The target was a HeH/LEM domain-containing protein from Bacillales.

Target sequence: MLVEKDGKQIEVTDKAYRVYYQTIGFKPCEEQEPLDLFGLSAEELEEYKVPQLKAFLKQEGIEFDSNAKKEELIALITGEEQNAGE

Starting nanobody, numbered sequentially along its chain: EVQLVESGGGLVQAGGFLRLSCELRGSSFTNYFMAWFRQAPGKEREFVAGMASRPRYAEFVKGRFTISRDNAKSTVYLQMSSLKPEDTAIYFCARRRGLYNAREPEGIDYWGRGTQVTVSS

A model of the two together, with the target as the first chain:
Amino acid sequence: MLVEKDGKQIEVTDKAYRVYYQTIGFKPCEEQEPLDLFGLSAEELEEYKVPQLKAFLKQEGIEFDSNAKKEELIALITGEEQNAGE
Amino acid sequence: EVQLVESGGGLVQAGGFLRLSCELRGSSFTNYFMAWFRQAPGKEREFVAGMASRPRYAEFVKGRFTISRDNAKSTVYLQMSSLKPEDTAIYFCARRRGLYNAREPEGIDYWGRGTQVTVSS
Repeated sequence: MLVEKDGKQIEVTDKAYRVYYQTIGFKPCEEQEPLDLFGLSAEELEEYKVPQLKAFLKQEGIEFDSNAKKEELIALITGEEQNAGE
Repeated sequence: EVQLVESGGGLVQAGGFLRLSCELRGSSFTNYFMAWFRQAPGKEREFVAGMASRPRYAEFVKGRFTISRDNAKSTVYLQMSSLKPEDTAIYFCARRRGLYNAREPEGIDYWGRGTQVTVSS
């Protein structure tokens, strides 16, 4: 299983997580493992938090306004936006 | 006018190598998912490889192909190695805004004309 702390990811056994890494602050990467929101619909993306959406956009190299609303971040990920004009 | 211009196709022996190129003209390049699809006679168009920043591959690629991009040249590449006769197809360059349905032909914004790749046994 993958676990993370302070942006560092390591692969550990389920037992090692439970007996050691959990006690020192590591968390499962189930929601972030991998942090790969590729192919998700707008409806599915609503279940994620703004920091997660921004992190994914940065990983994919897609630019976004630091003040963007959740709705706008989701539209950038899916490509299904209301104002696609140039 | 947005245009995708493929090149690099041709005839090659099994086990051989080929590099496909696709230049995007008439649009910004860096913020789009760029992809390669292929279509063999009598079959549906299928995803081969694509990337915005991180490369993504169809299962049948199995490490034989490498996608890359050069933002300064607005060009995406497909380096093909260990080619097999079953890789024979027309290869299409594709552009997608965003990542939803980006592996599906229906989700693609623009298509190139395609370049023929033929792998002889």

All structures, and all verdicts on whether a swap strengthened, weakened or maintained binding, were computed rather than measured.

## Mutant 1: S53G

S53G removed a CDR2 side chain that lay against target E60, at a position whose backbone hydrogen-bonded to that glutamate's backbone. The swap was computed to be favorable, and the mutant became the working design. G53 kept the backbone pairing and made a further main-chain hydrogen bond to E60, while binder N31 engaged the backbone and side chain of target E63. Glycine may have let the loops settle differently against the target.

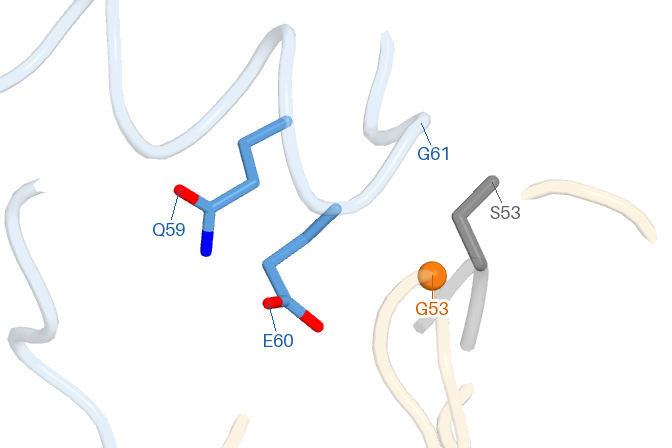
S53G beside target Q59, E60 and G61, with the old side chain in gray, the new residue in orange and the target in blue. Only one of the repeated predictions is pictured each time, with dashes for its possible hydrogen bonds; the description keeps to bonds found in a majority of the models.

## Mutant 2: T30K

In CDR1, T30K replaced a threonine that only grazed target G61. Predicted binding was essentially unchanged, and the swap was set aside. The lysine reached target E63 and formed a salt bridge, but such a pair may barely repay the cost of shedding water and ordering a flexible side chain.

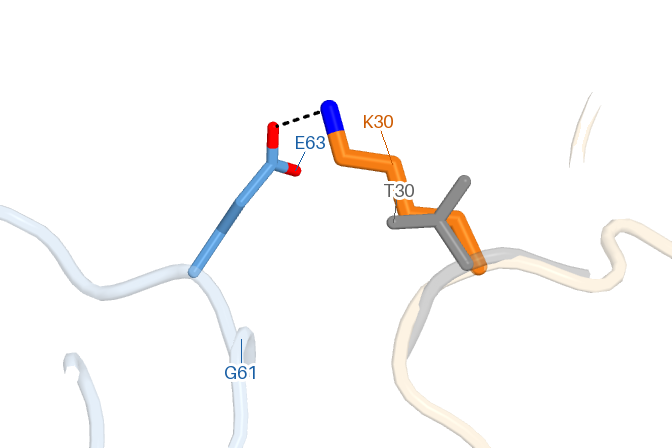
T30K with target G61 and E63.

## Mutant 3: F33D and L99Q

F33D changed a CDR1 ring resting on target F38. L99Q changed a CDR3 leucine that touched target F38, F56 and E60 and paired its backbone with that of I77. The mutant was predicted to bind far worse and was dropped. It could not be placed reliably on the target. Polar groups probably suited this aromatic patch poorly, although neither swap was tested alone.

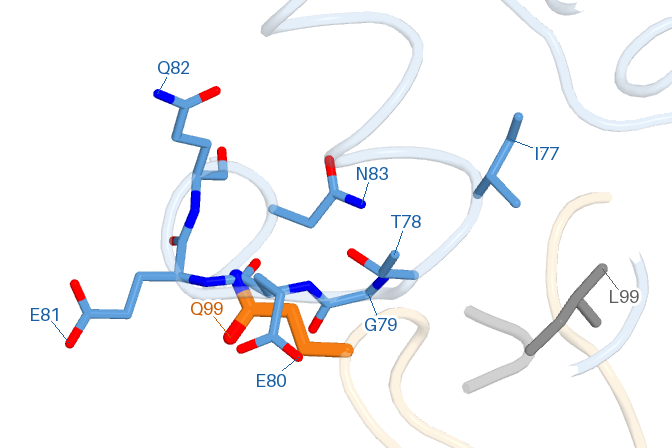
L99Q laid onto the earlier design's pose, with target I77 through N83.

## Mutant 4: R96K and R97K

R96K and R97K preserved positive charge in CDR3. Binder R96 had hydrogen-bonded to the backbone of target T78, whereas R97 merely brushed target T78, G79, N83 and A84. The pair was computed to be neutral, leaving the working design as it was. Both lysines made only glancing contact, which suggested that the lost hydrogen bond contributed little.

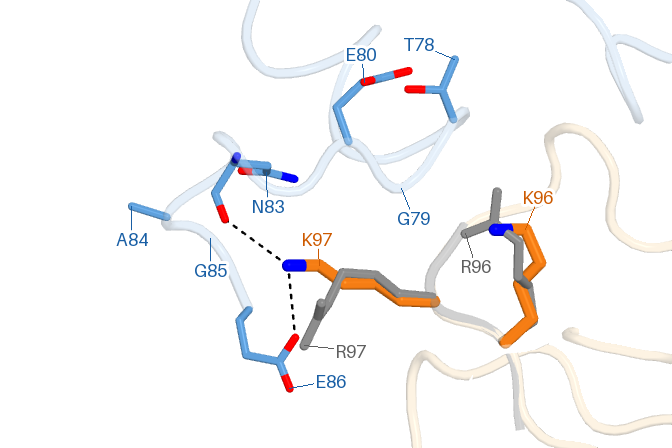
R96K and R97K near target T78, G79, N83 and A84.

## Mutant 5: N31S and L99E

N31S shortened the CDR1 residue bonded to target E63, and L99E put an acid in place of the leucine on target F38 and F56. This combination was computed to be strongly unfavorable and was discarded. No dependable bound structure emerged. A carboxylate would probably be costly to bury among aromatic rings and beside target E60, though losing the asparagine may also have mattered.

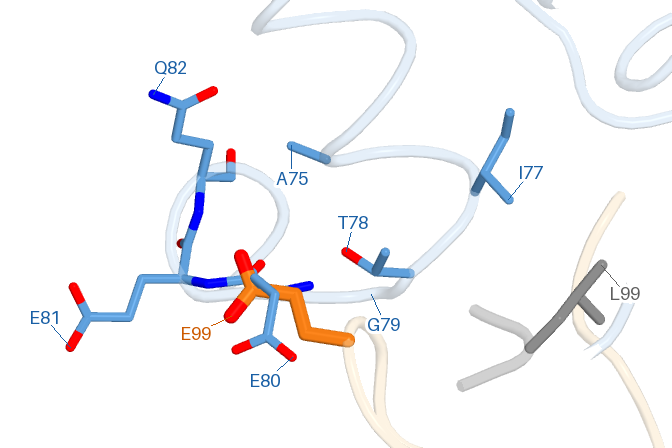
L99E superimposed on the earlier design's pose, with target A75 and I77 through Q82.

## Mutant 6: T30K and R96K

T30K and R96K were next combined, replacing the threonine near target G61 and the arginine bonded to target T78. The mutant was predicted to bind better, and both swaps were carried forward. K30 again formed a salt bridge with target E63, while K96 scarcely reached T78. The same contacts had appeared in neutral mutants, so they did not explain the gain.

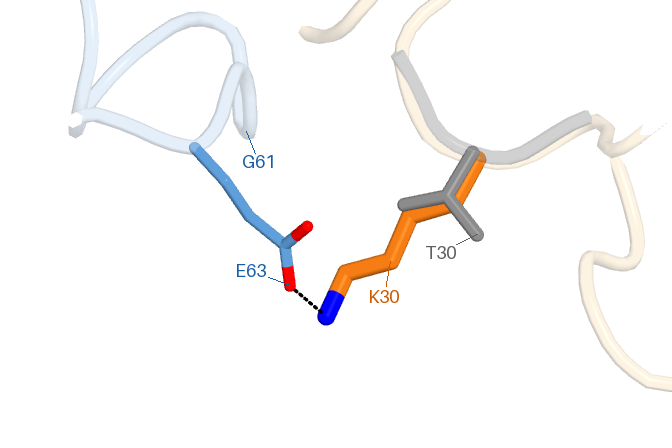
T30K in the double mutant, with target G61 and E63.

## Mutant 7: K30S and G53S

K30S removed the lysine paired with target E63, and G53S restored the serine where the binder's backbone held target E60. Much worse binding was predicted, and neither swap was kept. S30 had no lasting target contact, and S53 lost the additional backbone bond that glycine had made. These losses apparently outweighed a new salt bridge from binder R54 to E60 and a contact between binder L99 and target I62.

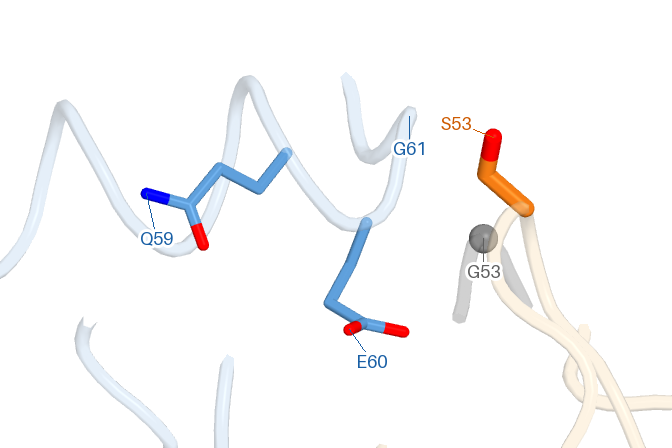
G53S with target Q59, E60 and G61.

## Mutant 8: F29L and K30Q

F29L altered a CDR1 residue with no persistent target contact, while K30Q removed the charge facing target E63. Together they were computed to be favorable and entered the working design. Q30 still lay against E63 and now hydrogen-bonded to the backbone of target G61, so a salt bridge was evidently dispensable here. L29 made no regular contact either, and any contribution from it probably came through loop shape.

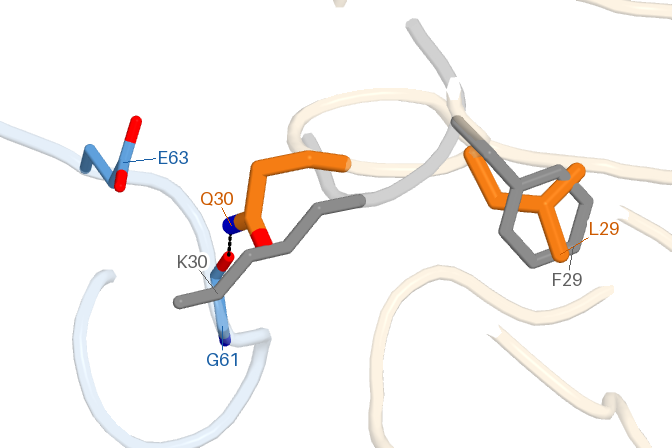
F29L and K30Q with target G61 and E63.

## Mutant 9: G53Y and R56H

G53Y added a ring beside target E60. R56H replaced a CDR2 arginine that leaned on target F38 and formed salt bridges with D36 and E60. The mutant was predicted to bind far worse and was rejected. H56 retained the F38 contact and hydrogen-bonded to E60, but the salt bridges from this position were gone. Y53 kept only the backbone pairing, and bonds from binder Q30, N31 and R54 shifted or broke. Losing a cation between acidic residues was a plausible cause, though the tyrosine could have shared the blame.

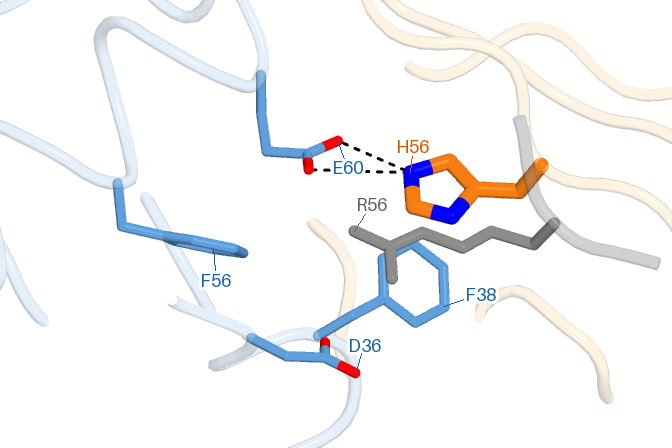
R56H among target D36, F38, F56 and E60.

## Mutant 10: G53H and L99F

G53H introduced a histidine next to target E60, and L99F enlarged the leucine on target F38, F56 and E60. Better binding was predicted, making this the working design. F99 preserved the leucine's contacts and extended to target I62 and I77. Binder H53 and A52 settled against E60, and R54 gained a salt bridge to it. The phenyl ring probably filled the hydrophobic patch more completely, but its share could not be separated from the histidine's.

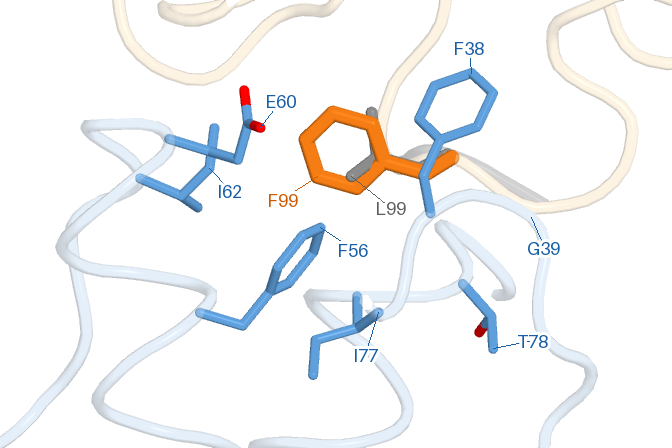
L99F among target F38, F56, E60, I62 and I77.

## Mutant 11: H53Y and F99L

H53Y exchanged the ring against target E60, while F99L returned leucine to the target's hydrophobic patch. The pair was computed to be highly unfavorable and was not adopted. Y53 made the same kinds of contact as histidine, but L99 no longer nestled against target E60, I62 or I77, and binder R54 lost its backbone bond to E60. Poorer filling was a likely factor, as was tyrosine 53, which mutant 9 had also carried.

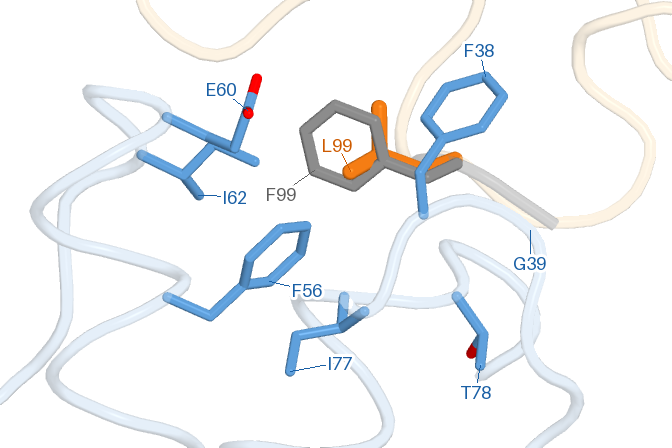
F99L with target F38, F56, E60, I62 and I77.

## Mutant 12: A52Y and H53N

A52Y and H53N changed adjacent CDR2 residues that both touched target E60. The mutant was predicted to bind much worse, so the working design stood. Locally it gained contacts, with Y52 reaching target I62 and N53 bonding to the backbone of target Q59. However, binder Q30 lost its packing against target E63, and N31 its hydrogen bonds there. The bulky tyrosine may have pushed CDR1 aside.

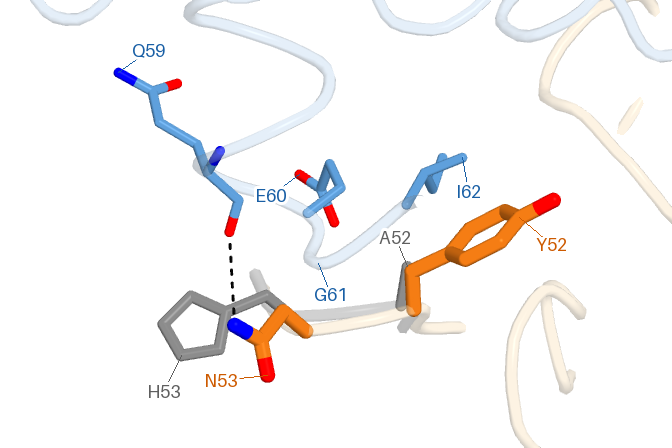
A52Y and H53N beside target Q59 through I62.

## Mutant 13: N31R and Y32L

N31R replaced the asparagine bonded to target E63, and Y32L a tyrosine that skimmed target I62. These swaps were computed to be very unfavorable and were left behind. R31 formed a salt bridge with E63, but the asparagine's hydrogen bonds vanished and L32 found no stable partner. Binder Q30 and A52 also lost contacts. Charge pairing seemed a poor substitute for the close fit of the shorter amide.

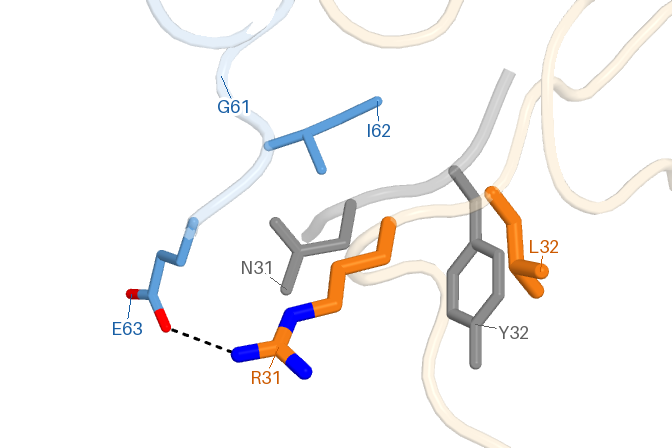
N31R and Y32L with target G61, I62 and E63.

## Mutant 14: A52P

A52P alone changed the alanine lying against target E60. Far worse binding was predicted, and alanine was retained. Proline still touched E60, so the contacts gave no explanation. Its restricted backbone and missing amide hydrogen may have disturbed CDR2.

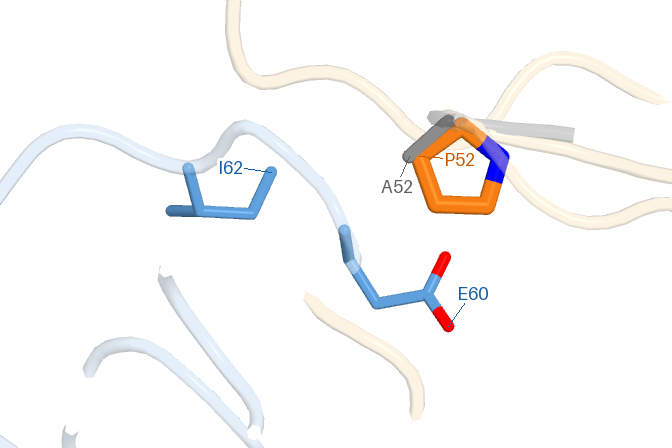
A52P with target E60 and I62.

## Mutant 15: N31T and R54G

N31T altered the binder's link to target E63. R54G removed an arginine that hydrogen-bonded to target Q59 and the L35 backbone, and held target E60 through both its main chain and a salt bridge. The mutant was predicted to bind much worse and was abandoned. T31 only grazed target I62, G54 hardly met E60, and binder Q30 and A52 lost contacts too. The polar networks of both loops had probably been weakened.

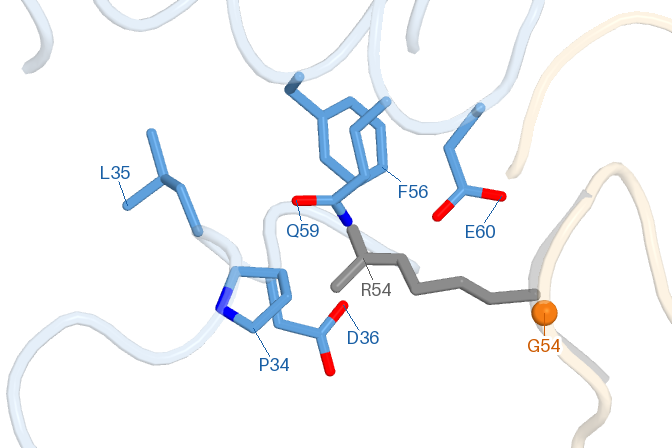
R54G with target L35, D36, Q59 and E60.

## Mutant 16: F99I

F99I replaced the ring spanning target F38, F56, E60, I62 and I77. This single swap was computed to be strongly unfavorable and was not kept. The mutant had no trustworthy placement on the target. Hydrophobicity alone appeared insufficient, perhaps because the shorter, beta-branched isoleucine could not cover the same surface.

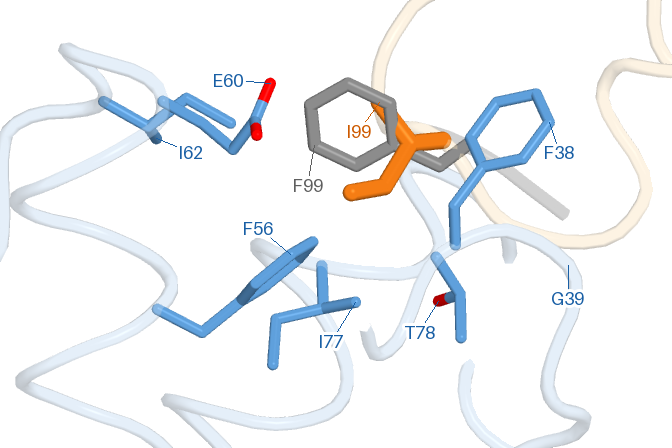
F99I among target F38, F56, E60, I62 and I77.

## What the predictions favored

Mutant 10 was the best design overall and was predicted to bind far better than the starting nanobody, with a confidently modelled interface. It carried F29L, T30Q, S53H, R96K and L99F.

Final sequence: EVQLVESGGGLVQAGGFLRLSCELRGSSLQNYFMAWFRQAPGKEREFVAGMAHRPRYAEFVKGRFTISRDNAKSTVYLQMSSLKPEDTAIYFCARKRGFYNAREPEGIDYWGRGTQVTVSS

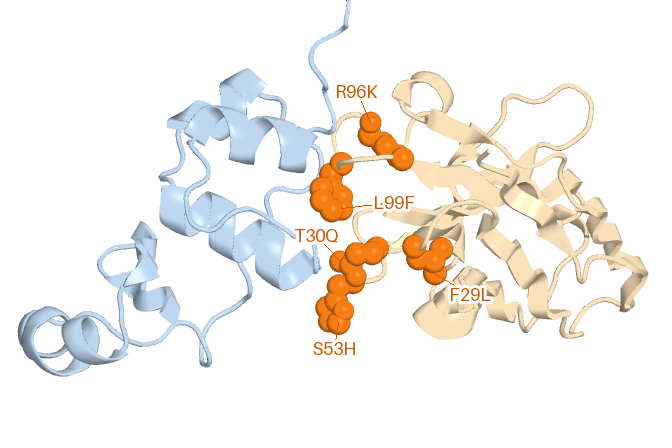
The final complex, with the target in pale blue, the binder in pale orange and side chains that differ from the start as orange spheres.

The predictions favored a large hydrophobic side chain at binder position 99, with phenylalanine covering target F38, F56, I62 and I77. Binder F33, A102 and R103 also surrounded F38, while the backbones of binder F99 and Y100 paired with those of target I77 and T78. Positions 100, 102 and 103 were never varied, so their preferences remained unknown.

Around this core, the target offered acidic side chains and accessible backbone groups. The favored binder met target D36 and E60 with arginines at 54 and 56, alongside a small alanine at 52 and histidine at 53, where glycine had also served. It met target G61 and E63 with neutral amides, Q30 and N31. Lysine was tolerated at binder positions 96 and 97.

The clearest swaps to avoid were proline at 52 and isoleucine at 99. Paired swaps also argued against polar residues at 33 or 99, tyrosine at 52 or 53, and replacing N31, R54 or R56. An added salt bridge or contact did not by itself ensure better predicted binding, especially when neighboring hydrogen bonds were lost.